Designing a minibinder against basic blue protein

A valine sits in a surface loop of basic blue protein from rosids, flanked by a proline and an isoleucine. This hydrophobic stretch, with acidic and basic side chains around it, is the site addressed by a helical minibinder of 72 residues. The structures and binding effects described here all come from computation, and none has been measured.

Target sequence: MAQSSRHVSYVMAMLCLFIANAVTHARRPTTYFVGGQDGWDPVILMDTWARGKTFYAGDILVFKYDDQRSNVVVVNRIGYETCTANEGAVEYSSGNDRIQLHYGYNYFIGTYTPEDCSTGLKMAIKALAPI

Starting binder sequence: QEEDEEGEASAFADFVQVIKQNPALYQLFKEAVGAEEVEELLAQGGVMTAEQLDYYKQAYREAYYQRRAQQQ

The valine is the target's V43. At the start, binder helix 4 runs across it and reaches target D38, D41, R69, E115 and D116, while helix 1 meets target R51 and, with helix 2, T119. Every mutation is in the binder, and each mutant is compared with the current lead, the best design up to that point.

K57N changes a helix 4 lysine that forms a salt bridge with target D38 and rests against I44. The mutant is predicted to bind worse, and its position on the target is uncertain. Asparagine is short and neutral, so it probably cannot replace the charge pairing.

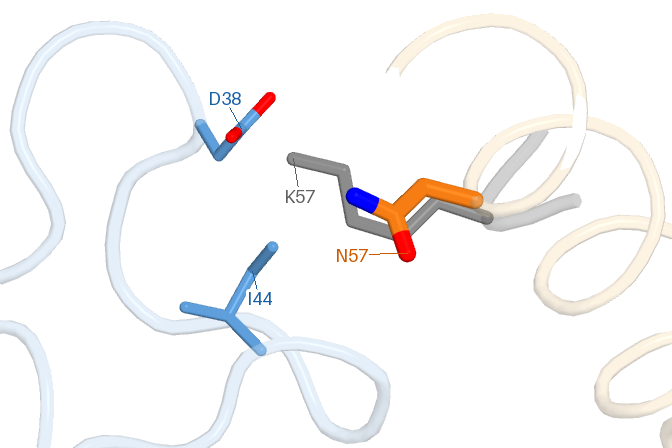
K57N, with the old side chain in gray, the new one in orange, and target D38 and I44 in blue. Throughout, dashed lines are the polar contacts of just the one model drawn; only those that persist from model to model count as bonds in the text.

One helical turn along, R61F replaces an arginine that pairs with target D38 and D41 and leans on V43. Predicted affinity is lower. No reliable complex emerges, plausibly because a phenyl ring offers the carboxylates neither charge nor hydrogen bonds.

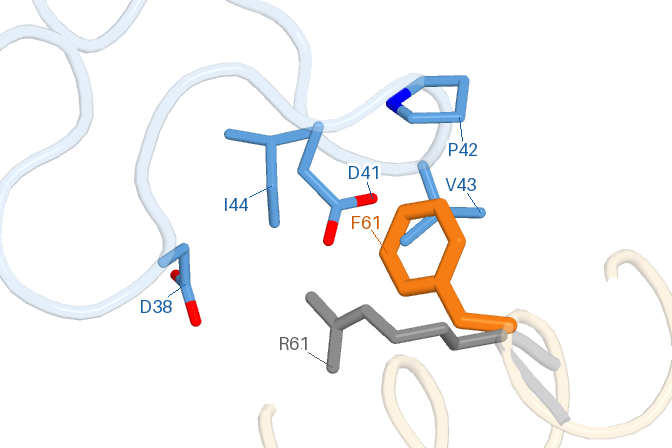
R61F, laid onto the earlier pose, with target D38, D41 and V43.

In helix 1, F15L alters a phenylalanine that has no consistent contact with the target. The modelled interface improves, and this mutant becomes the current lead. The leucine settles against target V43 and I44, suggesting that a smaller, more flexible side chain fits this aliphatic patch better than a rigid ring.

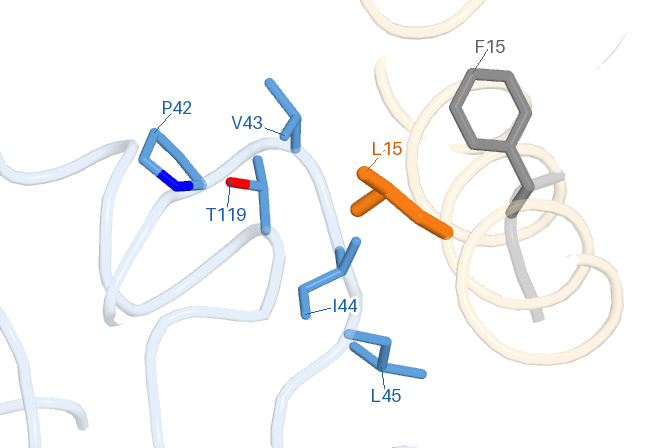
F15L beside target V43, I44 and L45.

K57R exchanges the lysine, now lying against target V43 and salt-bridged to D38, for another basic residue. The exchange is predicted to be severely damaging, and the binder cannot be placed with confidence. Since the charge is preserved, the bulk or geometry of the guanidinium group may be at fault.

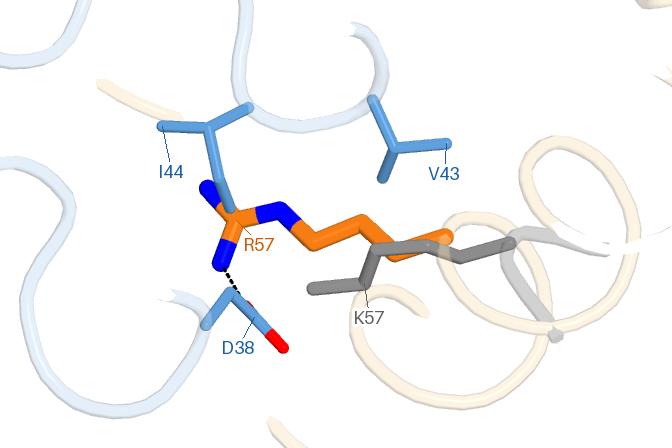
K57R with target D38, V43 and I44.

F12L acts on a helix 1 phenylalanine that only grazes target V43. Predicted affinity is lower than for the current lead, with no dependable binding arrangement. So faint a contact does not explain the result, although the ring may support the binder's own packing.

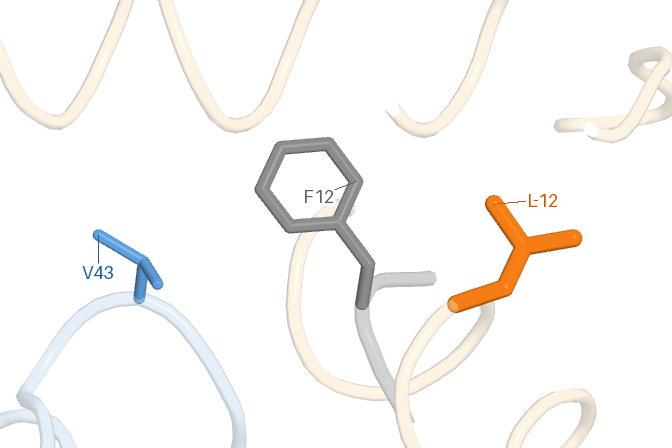
F12L, superimposed on the earlier pose, near target V43.

L15V shortens the leucine that contacts target V43 and I44. The modelled interface deteriorates. Valine keeps those partners and adds L45, and binder F12 closes in on V43, but helix 1 gives up contacts elsewhere: A11 with target T48, D14 with target L45, and V18 with target T119. A short, beta-branched side chain may seat the whole helix less well, even when its own contacts look adequate.

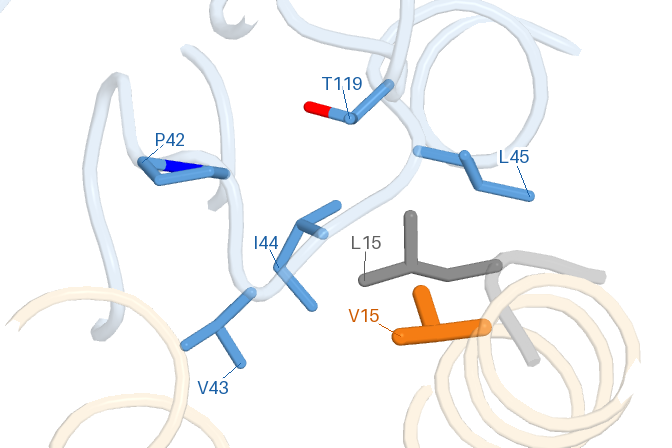
L15V with target V43, I44, L45 and T119.

R68E reverses a charge in helix 4. The arginine forms a salt bridge with target D116, hydrogen-bonds to the backbone of target R69, and lies along R69, Y112 and T113. This mutant is predicted to bind worse, and its docking is unresolved. Glutamate cannot donate that hydrogen bond and would probably be repelled by D116.

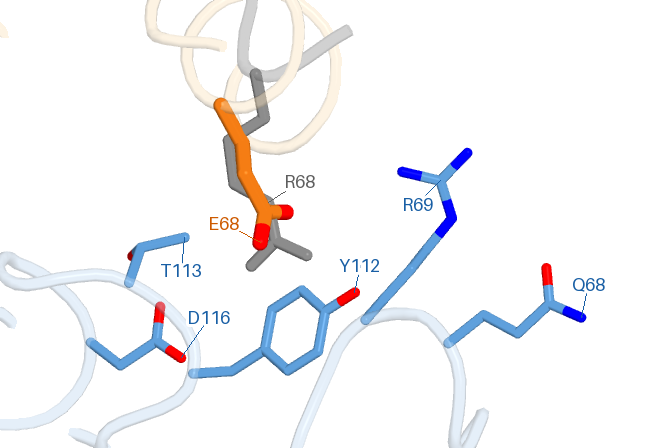
R68E among target R69, Y112, T113 and D116.

Next door, R67Y replaces an arginine salt-bridged to target E115. The mutation is predicted to be advantageous and joins F15L in the current lead. Tyrosine lies against E115, while binder Y64 gains contact with that residue and a hydrogen bond to its backbone, and binder Y60 reaches target P42. Binder D14 leaves target L45, and binder V18 and L25 leave target T119. A closer fit of helix 4 seems to outweigh these losses and the missing salt bridge, which may be worth little if it is exposed to water.

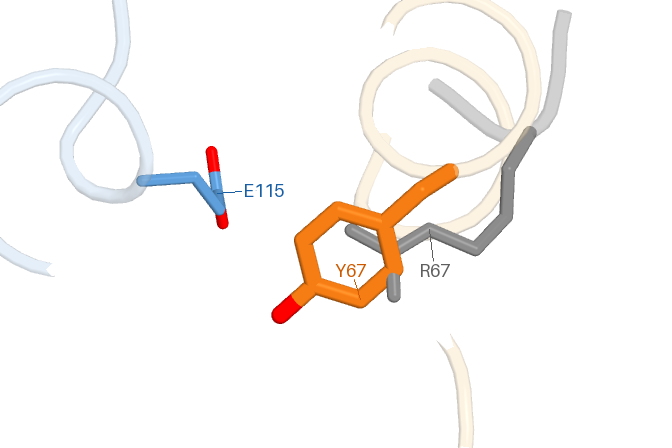
R67Y beside target E115, with the old binder laid onto the new pose.

Y65E puts an acid in place of a helix 4 tyrosine that contacts target P42 and R69. Predicted affinity is far lower, and the model finds no trustworthy placement. Glutamate could in principle pair with R69, but the broad ring surface against proline and arginine appears to matter more.

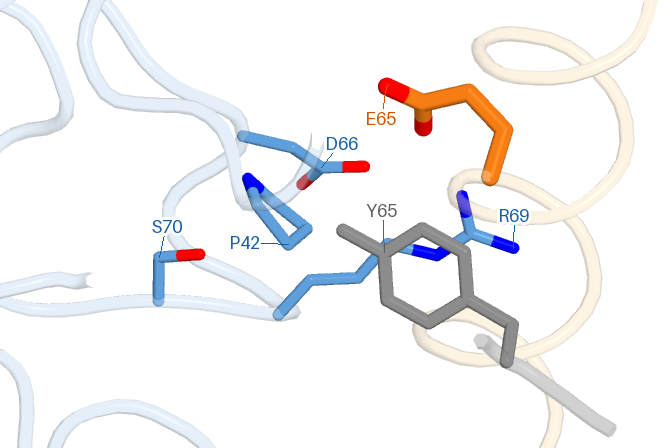
Y65E, overlaid on the earlier pose, with target P42 and R69.

Y60D changes the helix 4 tyrosine covering target P42 and V43. The mutant is predicted to bind much worse and has no well-defined bound position. Aspartate likely leaves the hydrophobic loop uncovered while bringing negative charge near target D41.

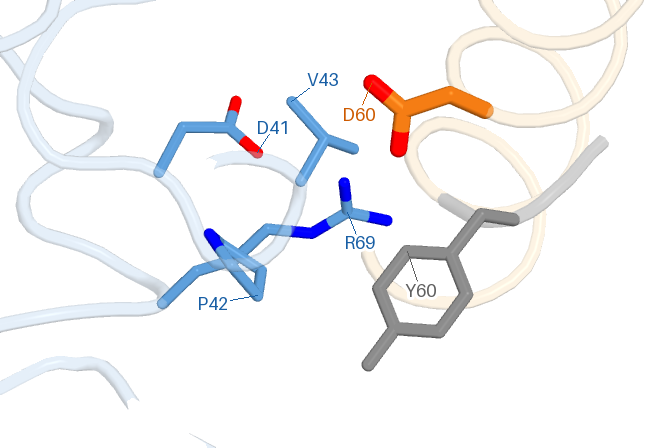
Y60D, laid onto the earlier pose, with target D41, P42 and V43.

F12I puts a beta-branched side chain where phenylalanine brushes target V43. The change is predicted to be damaging. Isoleucine touches V43 just as lightly, but binder D14 loses its salt bridge to target R51, and binder Y65 loses target P42. As with leucine, removing the ring may alter how the binder's helices sit together.

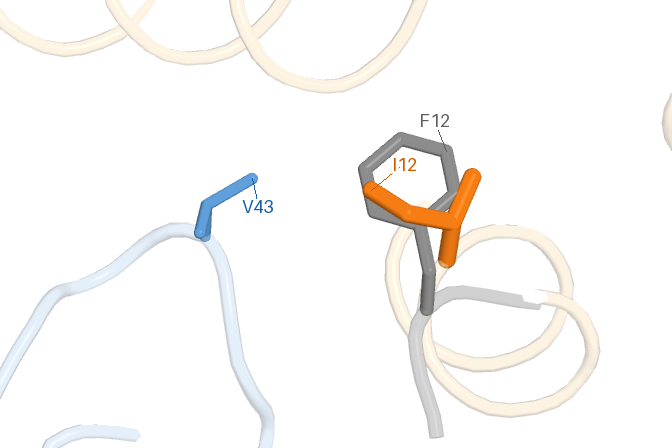
F12I near target V43.

D14E lengthens a helix 1 aspartate that hydrogen-bonds to target T48 and pairs with R51. Predicted affinity is higher, so the mutation is carried forward. Glutamate keeps the salt bridge and contacts target L45, although the T48 hydrogen bond goes, as does the contact of binder Y60 with target P42. The extra methylene may give an easier reach to R51, and glutamate is also generally more favorable in a helix.

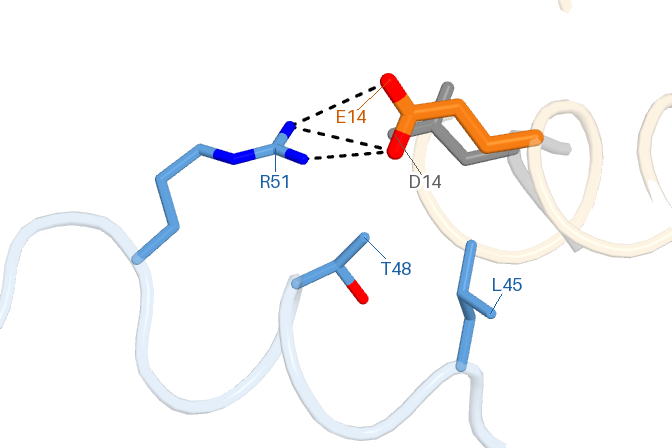
D14E with target L45, T48 and R51.

R61N places a small polar residue where arginine bridges target D38 and D41 and touches V43. This is predicted to be highly damaging, and no convincing complex results. Together with R61F, it suggests that neither bulk nor polarity can stand in for a long, positively charged side chain here.

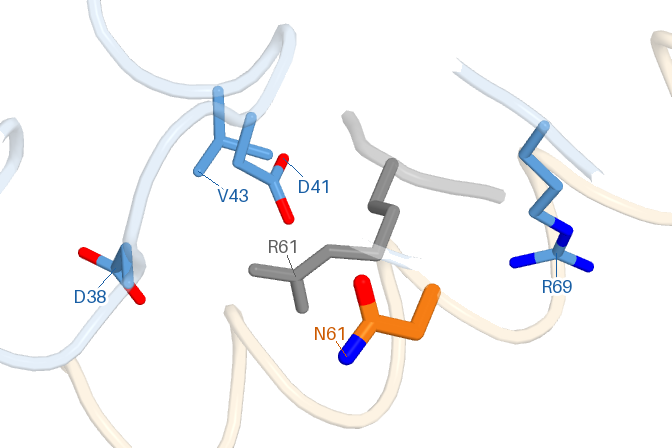
R61N, superimposed on the earlier pose, with target D38, D41 and V43.

Y67K substitutes lysine for the tyrosine lying against target E115. The modelled interface deteriorates sharply. Lysine forms a salt bridge with E115, and binder R68 gains contact with target R69. However, binder Y64 loses its hydrogen bond to the E115 backbone and its contact with target T119, and binder Q71 parts from E115. With lysine and arginine each ranking below tyrosine, the ring's likely value lies in helping its neighbors settle onto the target.

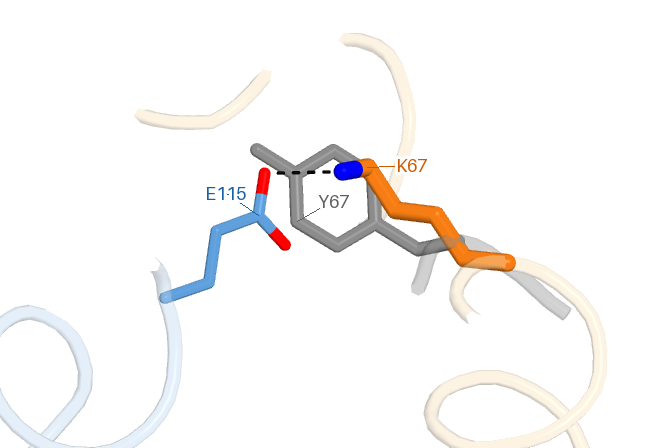
Y67K beside target E115.

A11R enlarges a helix 1 alanine that sits against target T48. The mutant is predicted to bind better and becomes the current lead. Arginine contacts the same threonine and makes no new salt bridge with the target, so the contacts leave the gain unexplained. Its long side chain may simply cover more surface.

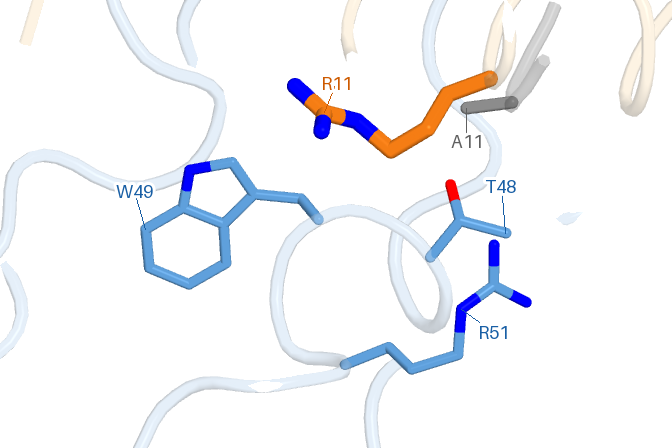
A11R with target T48, W49 and R51.

E14S puts serine in place of the glutamate paired with target R51. Predicted affinity is lower. Serine only skims target L45, and although binder F12 gains contact with target V43, the salt bridge is gone. That lost charge pair is the likely cost.

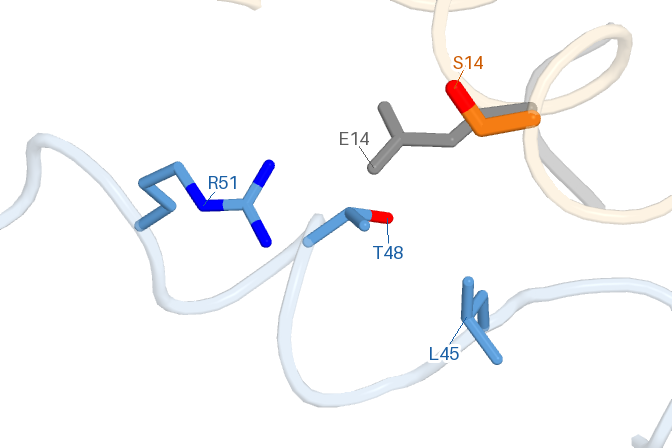
E14S with target L45, T48 and R51.

F12Y adds a hydroxyl to the ring that lightly touches target V43. The mutant is predicted to bind far worse. Tyrosine has no persistent target contact, though binder L15 gains target I44 and binder V18 gains target L45. These changes do not account for so large an effect; perhaps the hydroxyl is poorly accommodated in a space shaped for phenylalanine.

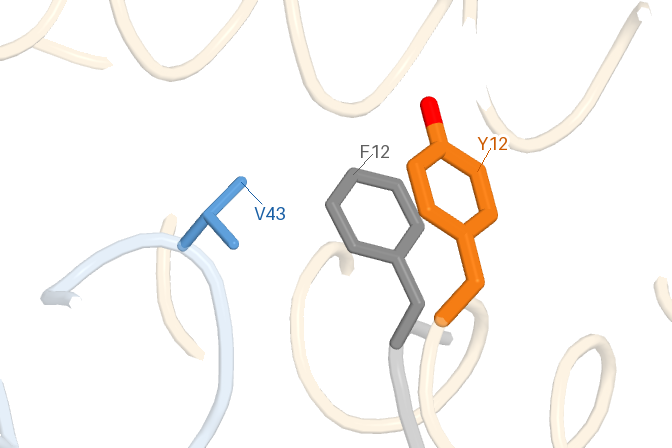
F12Y near target V43.

L15F returns phenylalanine to the position where leucine now contacts target V43 and L45. Predicted affinity is much lower. In this background the ring does reach those residues, while binder V18 gains target L45 and binder L25 gains target T119. In helix 4, however, Y64 loses target T119 and its hydrogen bond to the target E115 backbone, and Y67 loses E115. The larger residue may shift the binder at the expense of helix 4, so leucine's advantage seems to be one of fit more than of contact alone.

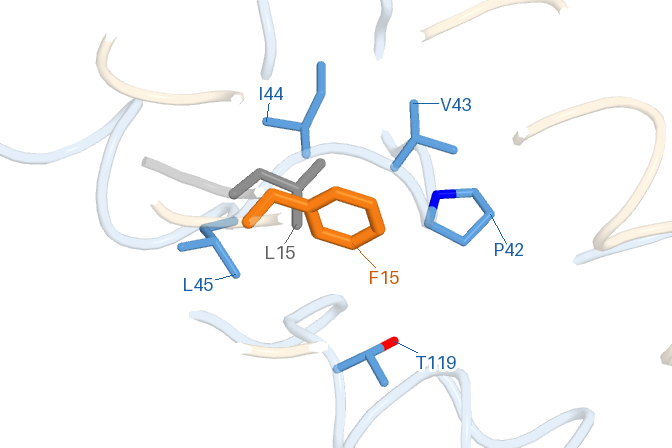
L15F with target V43, L45 and T119.

E14P introduces proline where glutamate pairs with target R51. The modelled interface deteriorates greatly. Proline makes only glancing contact with target L45, and binder K57 loses its close packing against target D38. Like serine it gives up the salt bridge, and lacking a backbone amide hydrogen it probably distorts helix 1 as well.

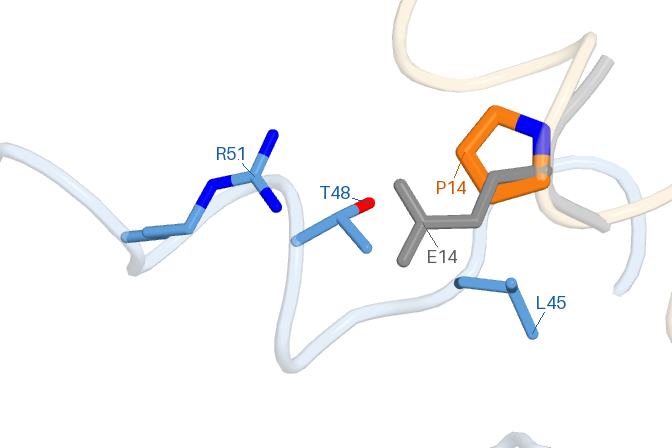
E14P with target L45, T48 and R51.

The best design in the series is A11R+D14E+F15L+R67Y. It is predicted to bind far better than the starting design, and its interface is modelled with confidence.

Final binder sequence: QEEDEEGEASRFAELVQVIKQNPALYQLFKEAVGAEEVEELLAQGGVMTAEQLDYYKQAYREAYYQYRAQQQ

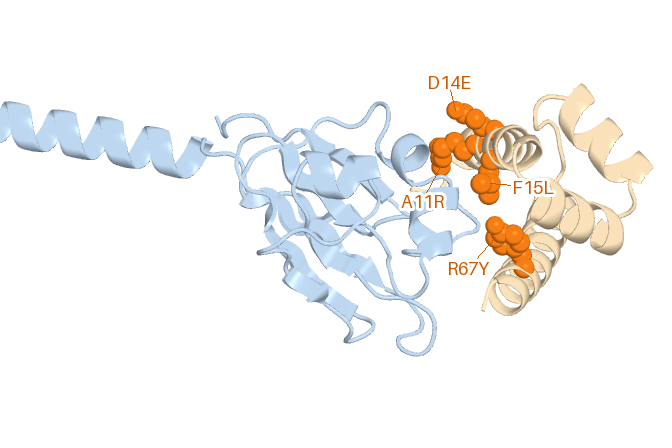
The whole final complex, with the target in pale blue, the binder in pale orange, and the side chains changed by A11R+D14E+F15L+R67Y as orange spheres.

Against this target, the predictions favor a binder whose helix 4 carries most of the interface, with aromatic rings over the hydrophobic loop and basic residues on either side. Binder Y60 covers target V43, and binder Y65 lies against target P42 and R69. Binder K57 pairs with target D38, R61 with target D38 and D41, and R68 with target D116. At binder position 67, tyrosine is favored over a basic residue, even though it faces the acidic target E115. Binder Y64 links target P42, E115, D116 and T119 and looks central, but it is never mutated, so its importance is inferred from structure alone.

On binder helix 1, the predictions favor leucine at 15 against target V43 and L45, glutamate at 14 opposite target R51, and arginine over alanine at 11 beside target T48. They also favor keeping binder F12, despite its marginal contact. They argue against acids at binder positions 60, 65 and 68, against removing the charge at 14, 57 or 61, and especially against proline at 14. Seemingly conservative mutations need care too, since K57R, F12Y and L15V all lower predicted affinity: the site appears to select side chains by shape as well as by chemical class.